# Nanobody substitutions against a Paenibacillus carrier domain

The target is a carrier domain-containing protein from Paenibacillus.

Target sequence: MNREEIERKVTAIVAQLLGTPDVERSVRLLGPQGVLDSVTVVRLIVWLEQEFQTTFDEEDLLIESLSSVDHIVRFIEERVSLPHGADSGRNN

Starting nanobody, numbered sequentially along the chain: QVQLQESGGGLVQAGGSLRLSCVASGRTVSDYYLVWFRQAPGKERKFVAAINDGITLYAESVKGRFTISRDNAKNTVHLQMNSLKPEDTAVYYCHSIDRGSLEEYWGKGTQVTVSS

Backbone model:
Amino acid sequence: MNREEIERKVTAIVAQLLGTPDVERSVRLLGPQGVLDSVTVVRLIVWLEQEFQTTFDEEDLLIESLSSVDHIVRFIEERVSLPHGADSGRNN
Amino acid sequence: QVQLQESGGGLVQAGGSLRLSCVASGRTVSDYYLVWFRQAPGKERKFVAAINDGITLYAESVKGRFTISRDNAKNTVHLQMNSLKPEDTAVYYCHSIDRGSLEEYWGKGTQVTVSS
């Protein structure tokens, strides 16, 4: 799975959760200034796990790692390009 | 179909403890992402804690005070709440999302009131 495909899938998930056809890649999704409420954040995590056939752990769910479409795309690209587990780059 | 039923709420003094339970019927709890949310009057529901396949997550405001755990044999998830504060006063909801179908289920909630 290449970066363009990952980007399309992540953007589609986020667009559906936000109810808009277009999503700015750098908009903050998570945290106190994020546009998603707590329930929608849980949906985002579950939908990403289903789409990419992976399971996030506590280190993966650090707010900065999944804080925007851009961050999510990079995070997913690292996981699908490498065996899951001890990737030291997860925190950014 | 899954039904979620919360229990264990009540009135407690600040500094006290309560243990909430969420019993899932219809499917095993290990097949679902199980989440506790809470909602104070006039506010949005806020994430409290989640458990998925042994992995646990906590809101920063409850880390070190709350512990989520599950008993797969009883299809039950627990939330142990220690060192309770008046700001923990809310209706606590059990929520699940089936990872395969993405279907969502909510319990009816249990009231927790922490008096100062």

All structures and binding effects here are computed predictions, which only experiments could confirm.

## CDR3 and the target's helical face

What does E104N do to the starting design, the first incumbent? The binder's E104, in CDR3, packs against target R43 and forms a salt bridge with it. The design scores far below the incumbent and has no reliable pose. Asparagine is shorter and neutral, so losing the charge pair is a likely cause.

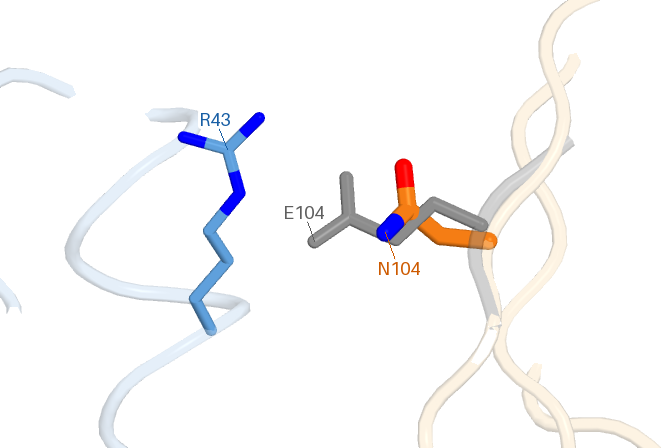
E104N overlaid on the earlier pose near target R43, with the old side chain gray, the new one orange and target residues blue. Only one of the repeated predictions is pictured each time, with dashes for its possible hydrogen bonds; the text goes by what most predictions agree on, which may be fewer bonds.

How does E104L fare? The same glutamate offers target R43 both a carbon chain and a negative charge. This design also scores far below the incumbent, with no dependable placement. Leucine supplies carbon but no charge, which suggests that packing alone is not enough here.

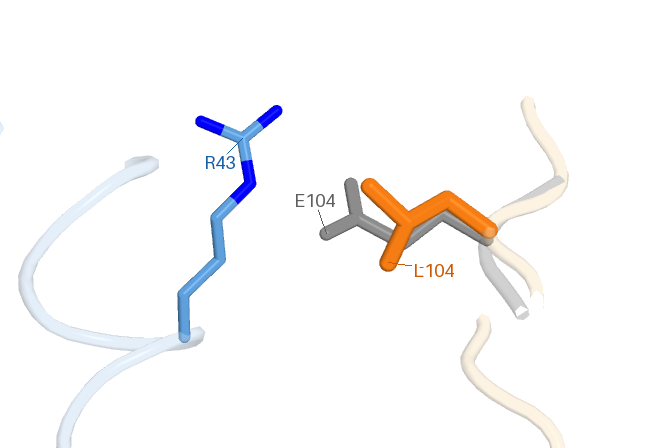
E104L overlaid on the earlier pose near target R43.

What happens with L102V? The binder's L102, also in CDR3, rests against target W47 and Q50. The result is far below the incumbent, and the pose is uncertain. Valine is hydrophobic but shorter, and may not reach across both residues.

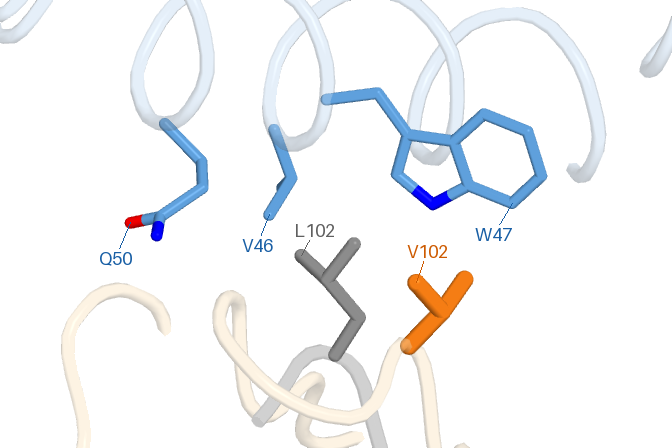
L102V overlaid on the earlier pose near target V46, W47 and Q50.

Where does R99F land? The binder's R99, in CDR3, only grazes target E49, Q50 and T55. The design scores far below the incumbent, without a trustworthy pose. Such light contacts do not explain the drop, though a rigid, oily ring may suit this polar patch poorly.

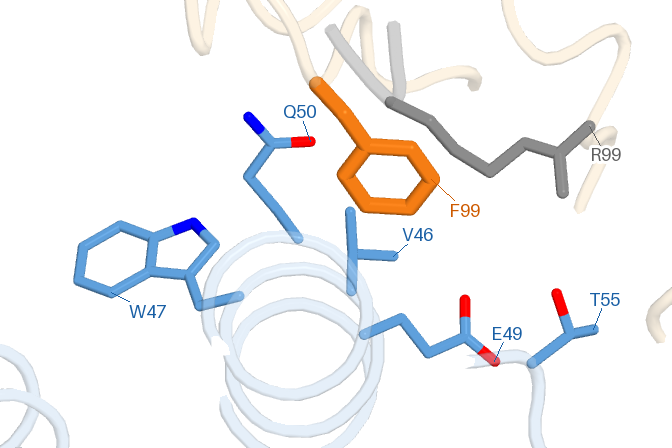
R99F overlaid on the earlier pose near target E49, Q50 and T55.

## CDR2 and the acidic edge

What comes of I55R + L57V? In the binder's CDR2, I55 packs against target D57, and L57 against target E58 and L61. The design scores above the start and becomes the incumbent. R55 still lies against target D57, while V57 has no lasting contact. Elsewhere, binder F47 gains packing on target V42, binder R99 forms a salt bridge with target E49, and binder Y33 leaves target I45. Arginine plausibly suits this acidic region, but neither substitution can be credited alone.

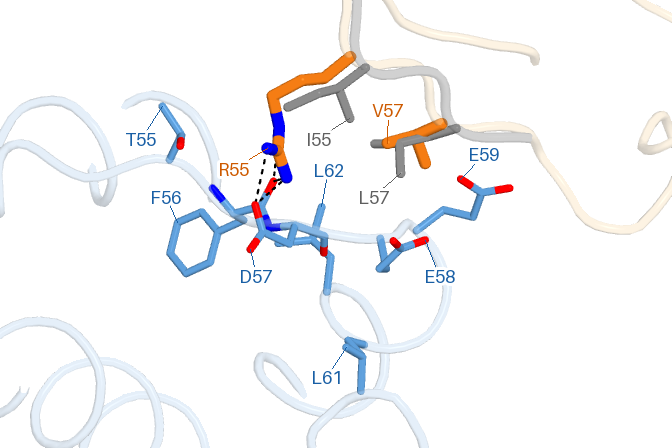
I55R + L57V beside target D57, E58 and L61.

## Across the CDR loops

How does L102V behave in this new background? The binder's leucine again spans target W47 and Q50. The design scores below the incumbent. V102 keeps the tryptophan contact but loses Q50, supporting the idea that this position needs leucine's reach.

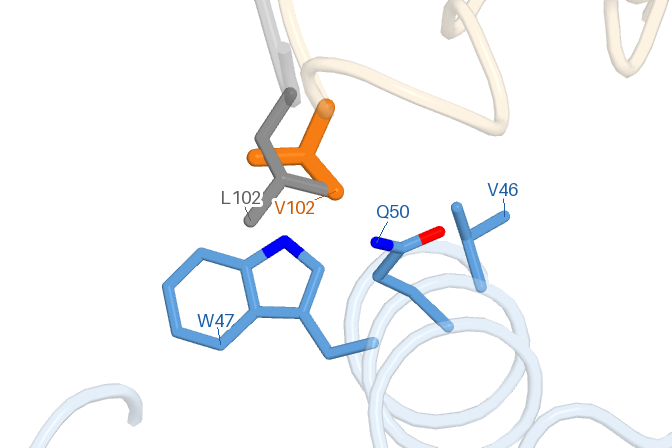
L102V beside target V46, W47 and Q50.

What is the effect of T56R + E104W? The binder's T56, in CDR2, has no steady contact, while E104 pairs with target R43. The pair scores far below the incumbent. R56 brushes target E58, and W104 packs on R43 without a salt bridge. The bridge from binder R99 to target E49 also disappears. Losing the charge at 104 fits the earlier results, although T56R may contribute.

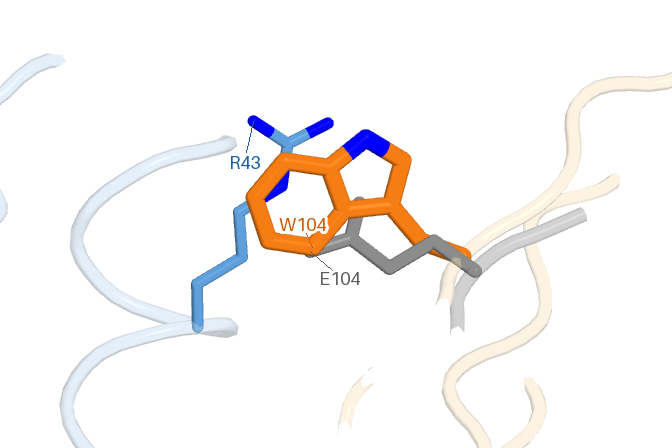
E104W beside target R43.

How does Y33D + Y58L compare? The binder's Y33, in CDR1, packs on target V46, and its Y58, in CDR2, makes no regular contact. This design scores far below the incumbent and cannot be placed with confidence. A carboxylate may be unwelcome beside hydrophobic V46 and acidic E49 of the target, but the two effects are not separated.

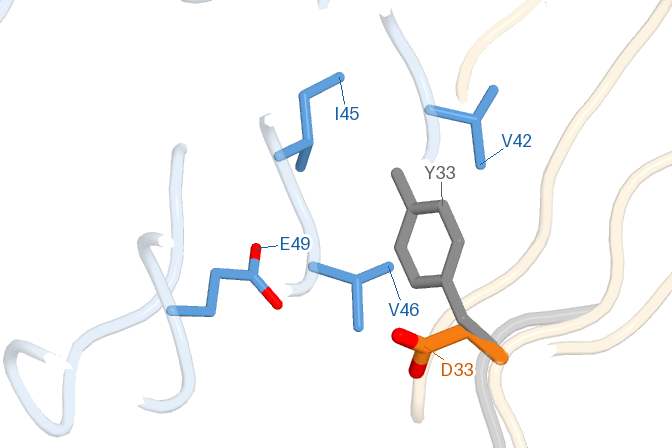
Y33D overlaid on the earlier pose near target V42, I45, V46 and E49.

What does R55L do? The binder's R55 lies against target D57. The design scores far below the incumbent. L55 touches target D57, E58 and L61, while binder F47 loses its packing on target V42. A wider set of contacts is thus no guarantee of improvement: the positive charge probably matters more on this acidic surface.

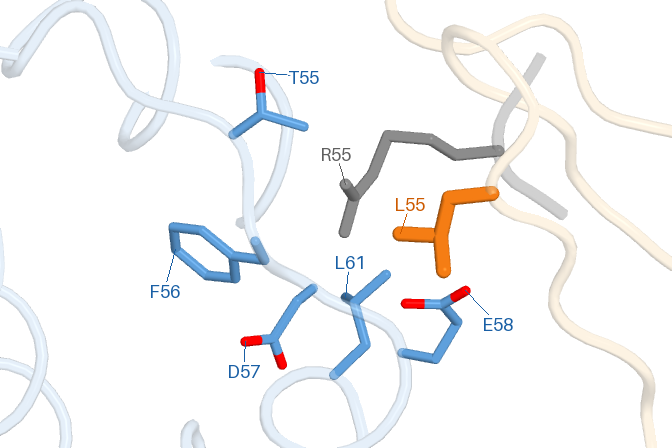
R55L beside target D57, E58 and L61.

And R55K + T56D? The binder's R55 contacts target D57, while its neighbor T56 has no steady partner. Together the substitutions score below the incumbent. K55 packs on target T55 instead, D56 skims target E58, and binder R99 loses its bridge to target E49. Lysine may be an imperfect stand-in for arginine, or the added acid may offset its charge.

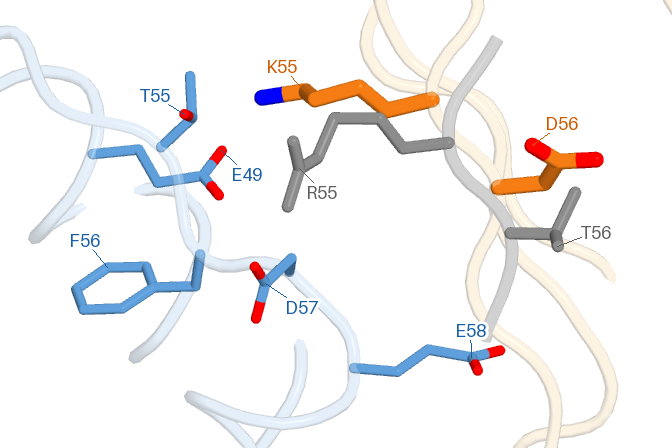
R55K + T56D beside target E49, T55, D57 and E58.

What follows from Y58A? The binder's Y58 has no persistent target contact. The design scores about level with the incumbent, which stays. A58 makes no steady contact either, so the ring appears dispensable here.

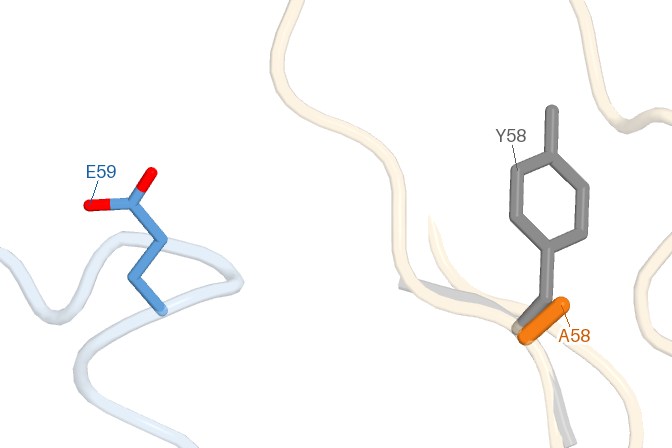
Y58A near target E59.

How does T56E + R99Q turn out? The binder's T56 has no regular partner, and R99 forms a salt bridge with target E49. The design roughly ties the incumbent and is not kept. E56 grazes target E58, Q99 grazes target Q50, and binder R55 now bridges to E49. One arginine taking over from another may explain the tie.

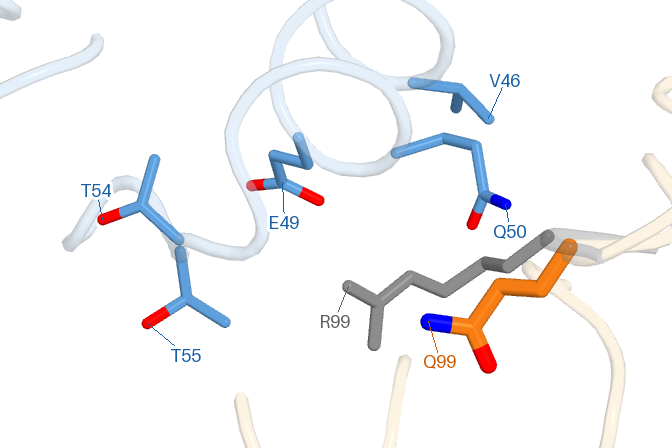
R99Q near target E49, Q50 and T55.

Where does Y33S + Y58L fall? The binder's Y33 packs on target V46, while Y58 has no lasting contact. It scores below the incumbent. Neither new residue engages the target steadily, and binder F47 loses target V42. Since position 58 tolerated alanine, removing the ring at 33 is the likelier cause, though leucine at 58 is untested alone.

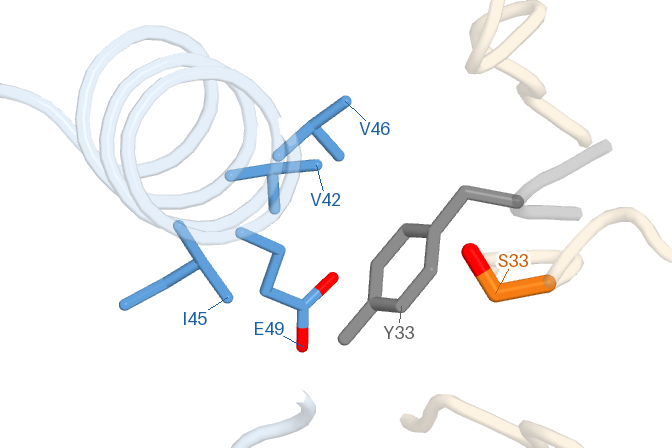
Y33S near target V42, I45, V46 and E49.

What happens with I97N? The binder's I97, in CDR3, packs against target V46. The design scores far below the incumbent, and no convincing pose emerges. A polar amide is probably a poor partner for valine, which offers it no side-chain hydrogen bonds.

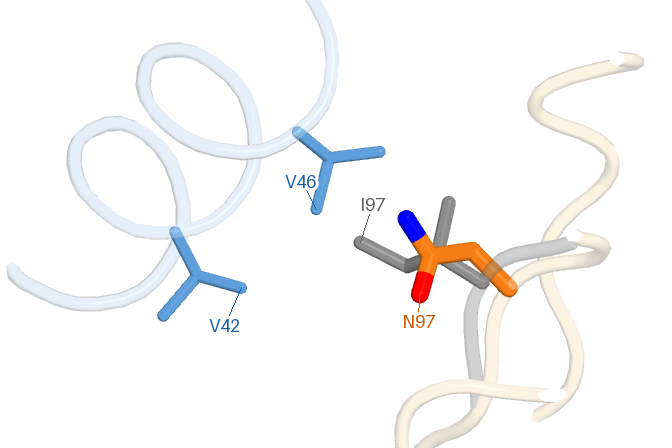
I97N overlaid on the earlier pose near target V42 and V46.

How does Y33M + R55F fare? The binder's Y33 touches target V46, and R55 touches target D57. The pair scores far below the incumbent, with its placement unresolved. Removing the charge at 55 echoes R55L, but the loss of tyrosine may matter too.

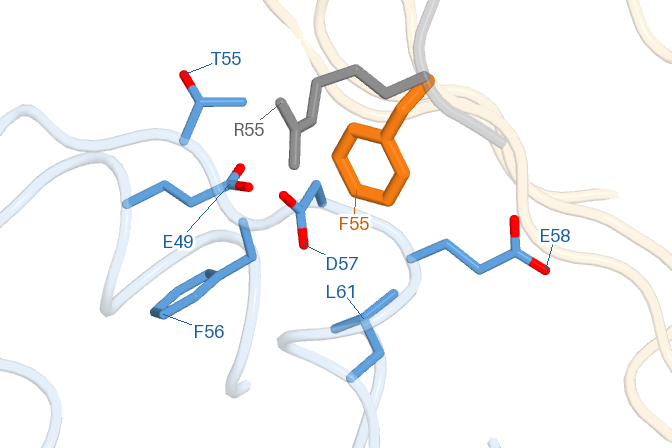
R55F overlaid on the earlier pose near target E49, D57, E58 and L61.

What does D98N bring? The binder's D98, in CDR3, has no steady target contact. The design scores above the incumbent and replaces it, carrying I55R + L57V along. N98 has no steady contact either, but binder Y33 gains a hydrogen bond to target Q50, while binder R99 loses its bridge to target E49. The effect looks indirect: removing a negative charge may suit an acidic target or alter the loop's shape.

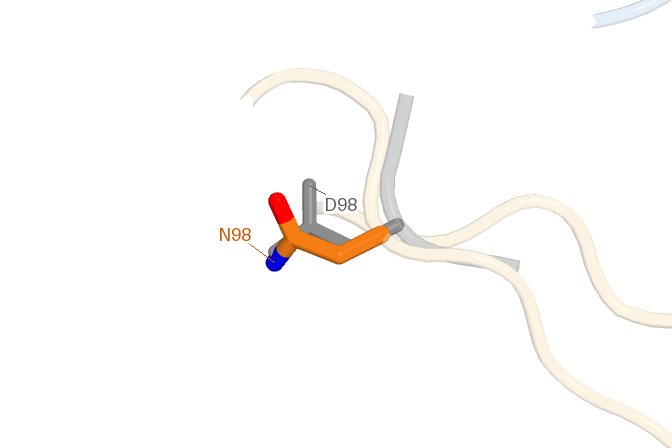
D98N, with no target residue close enough to be drawn.

What about R99T? The binder's R99 now packs on target Q50. The design scores about even with the incumbent and is not adopted. T99 only brushes Q50, and binder Y33 loses its hydrogen bond to that residue. As with glutamine, a neutral polar side chain seems acceptable at 99.

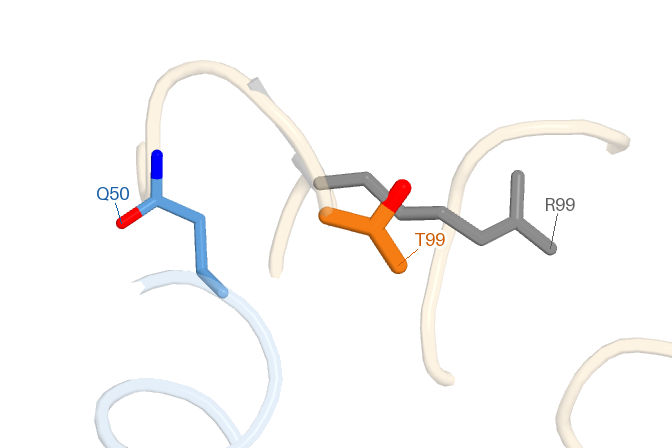
R99T beside target Q50.

How does V35I compare? The binder's V35, assigned to CDR1, makes only faint contact with target V42. The design scores much the same as the incumbent, which remains. I35 packs on V42 and binder Y33 packs on target Q50, but binder F37 loses target S38. The gains and the loss may cancel.

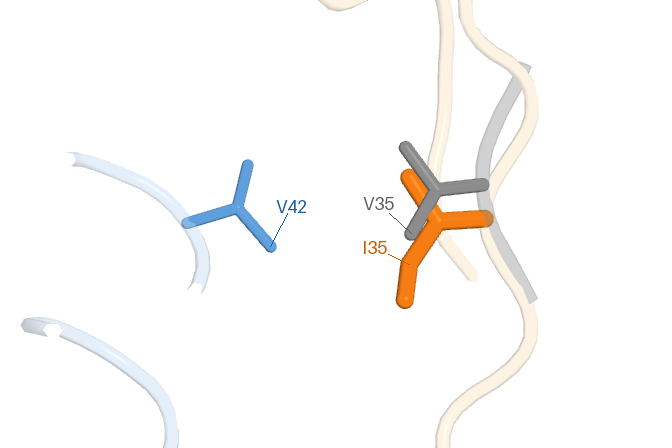
V35I beside target V42.

What is the result of V57F? The binder's V57, in CDR2, now packs on target L61. The design scores above the incumbent and takes its place. F57 spreads over target F56, D57, E58 and L61. Binder I97 gains packing on target R43, and binder R99 packs on and bridges to target E49, while binder Y33 loses its hydrogen bond to target Q50. The broad ring probably covers a partly hydrophobic patch that valine only begins to reach.

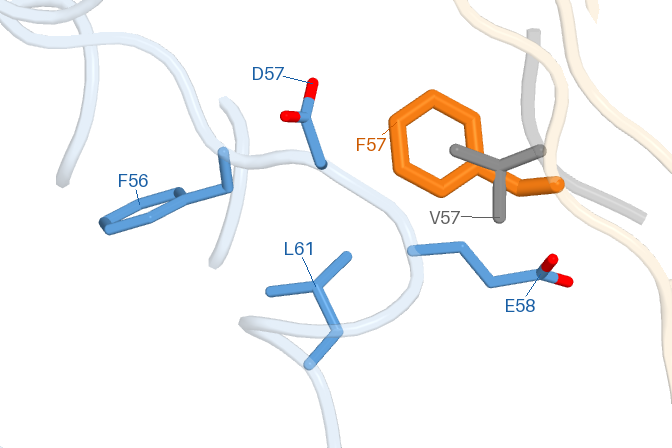
V57F beside target F56, D57, E58 and L61.

## The whole interface

That design is the best overall. It differs from the start by I55R + L57F + D98N, scores far above it and has a confidently predicted interface.

Its sequence is: QVQLQESGGGLVQAGGSLRLSCVASGRTVSDYYLVWFRQAPGKERKFVAAINDGRTFYAESVKGRFTISRDNAKNTVHLQMNSLKPEDTAVYYCHSINRGSLEEYWGKGTQVTVSS

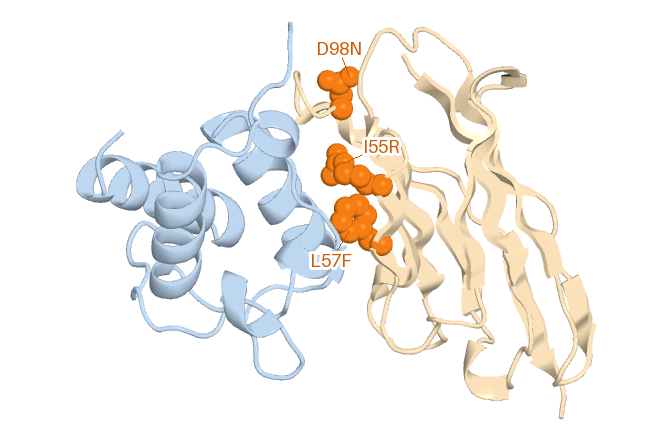
The whole final complex, with the target pale blue, the binder pale orange and side chains that differ from the start as orange spheres.

On the target's helical face, the predictions favor hydrophobic packing with a matched charge alongside. Binder I97 covers target V46 and R43, L102 reaches target W47 and Q50, and E104 pairs with target R43. Tyrosine at binder 33 packs on target V46 and hydrogen-bonds to target E49, although its replacements were only tried in pairs. The binder's framework aromatics F37, F47 and W106 cover the patch formed by target S38, V39 and V42, but were never varied.

At the acidic edge, the predictions favor arginine at binder 55, which ends up bridging to target E49 and hydrogen-bonding to the backbone of target F56. They also favor phenylalanine at binder 57, reaching from target F56 to L61, and neutral asparagine over aspartate at binder 98. Binder 35, 58 and 99 allow some variation.

The binder changes to avoid, on these predictions, are removing the acid at 104, shortening 102, making 97 polar, replacing the arginine at 55 with a hydrophobic residue, and putting phenylalanine at 99.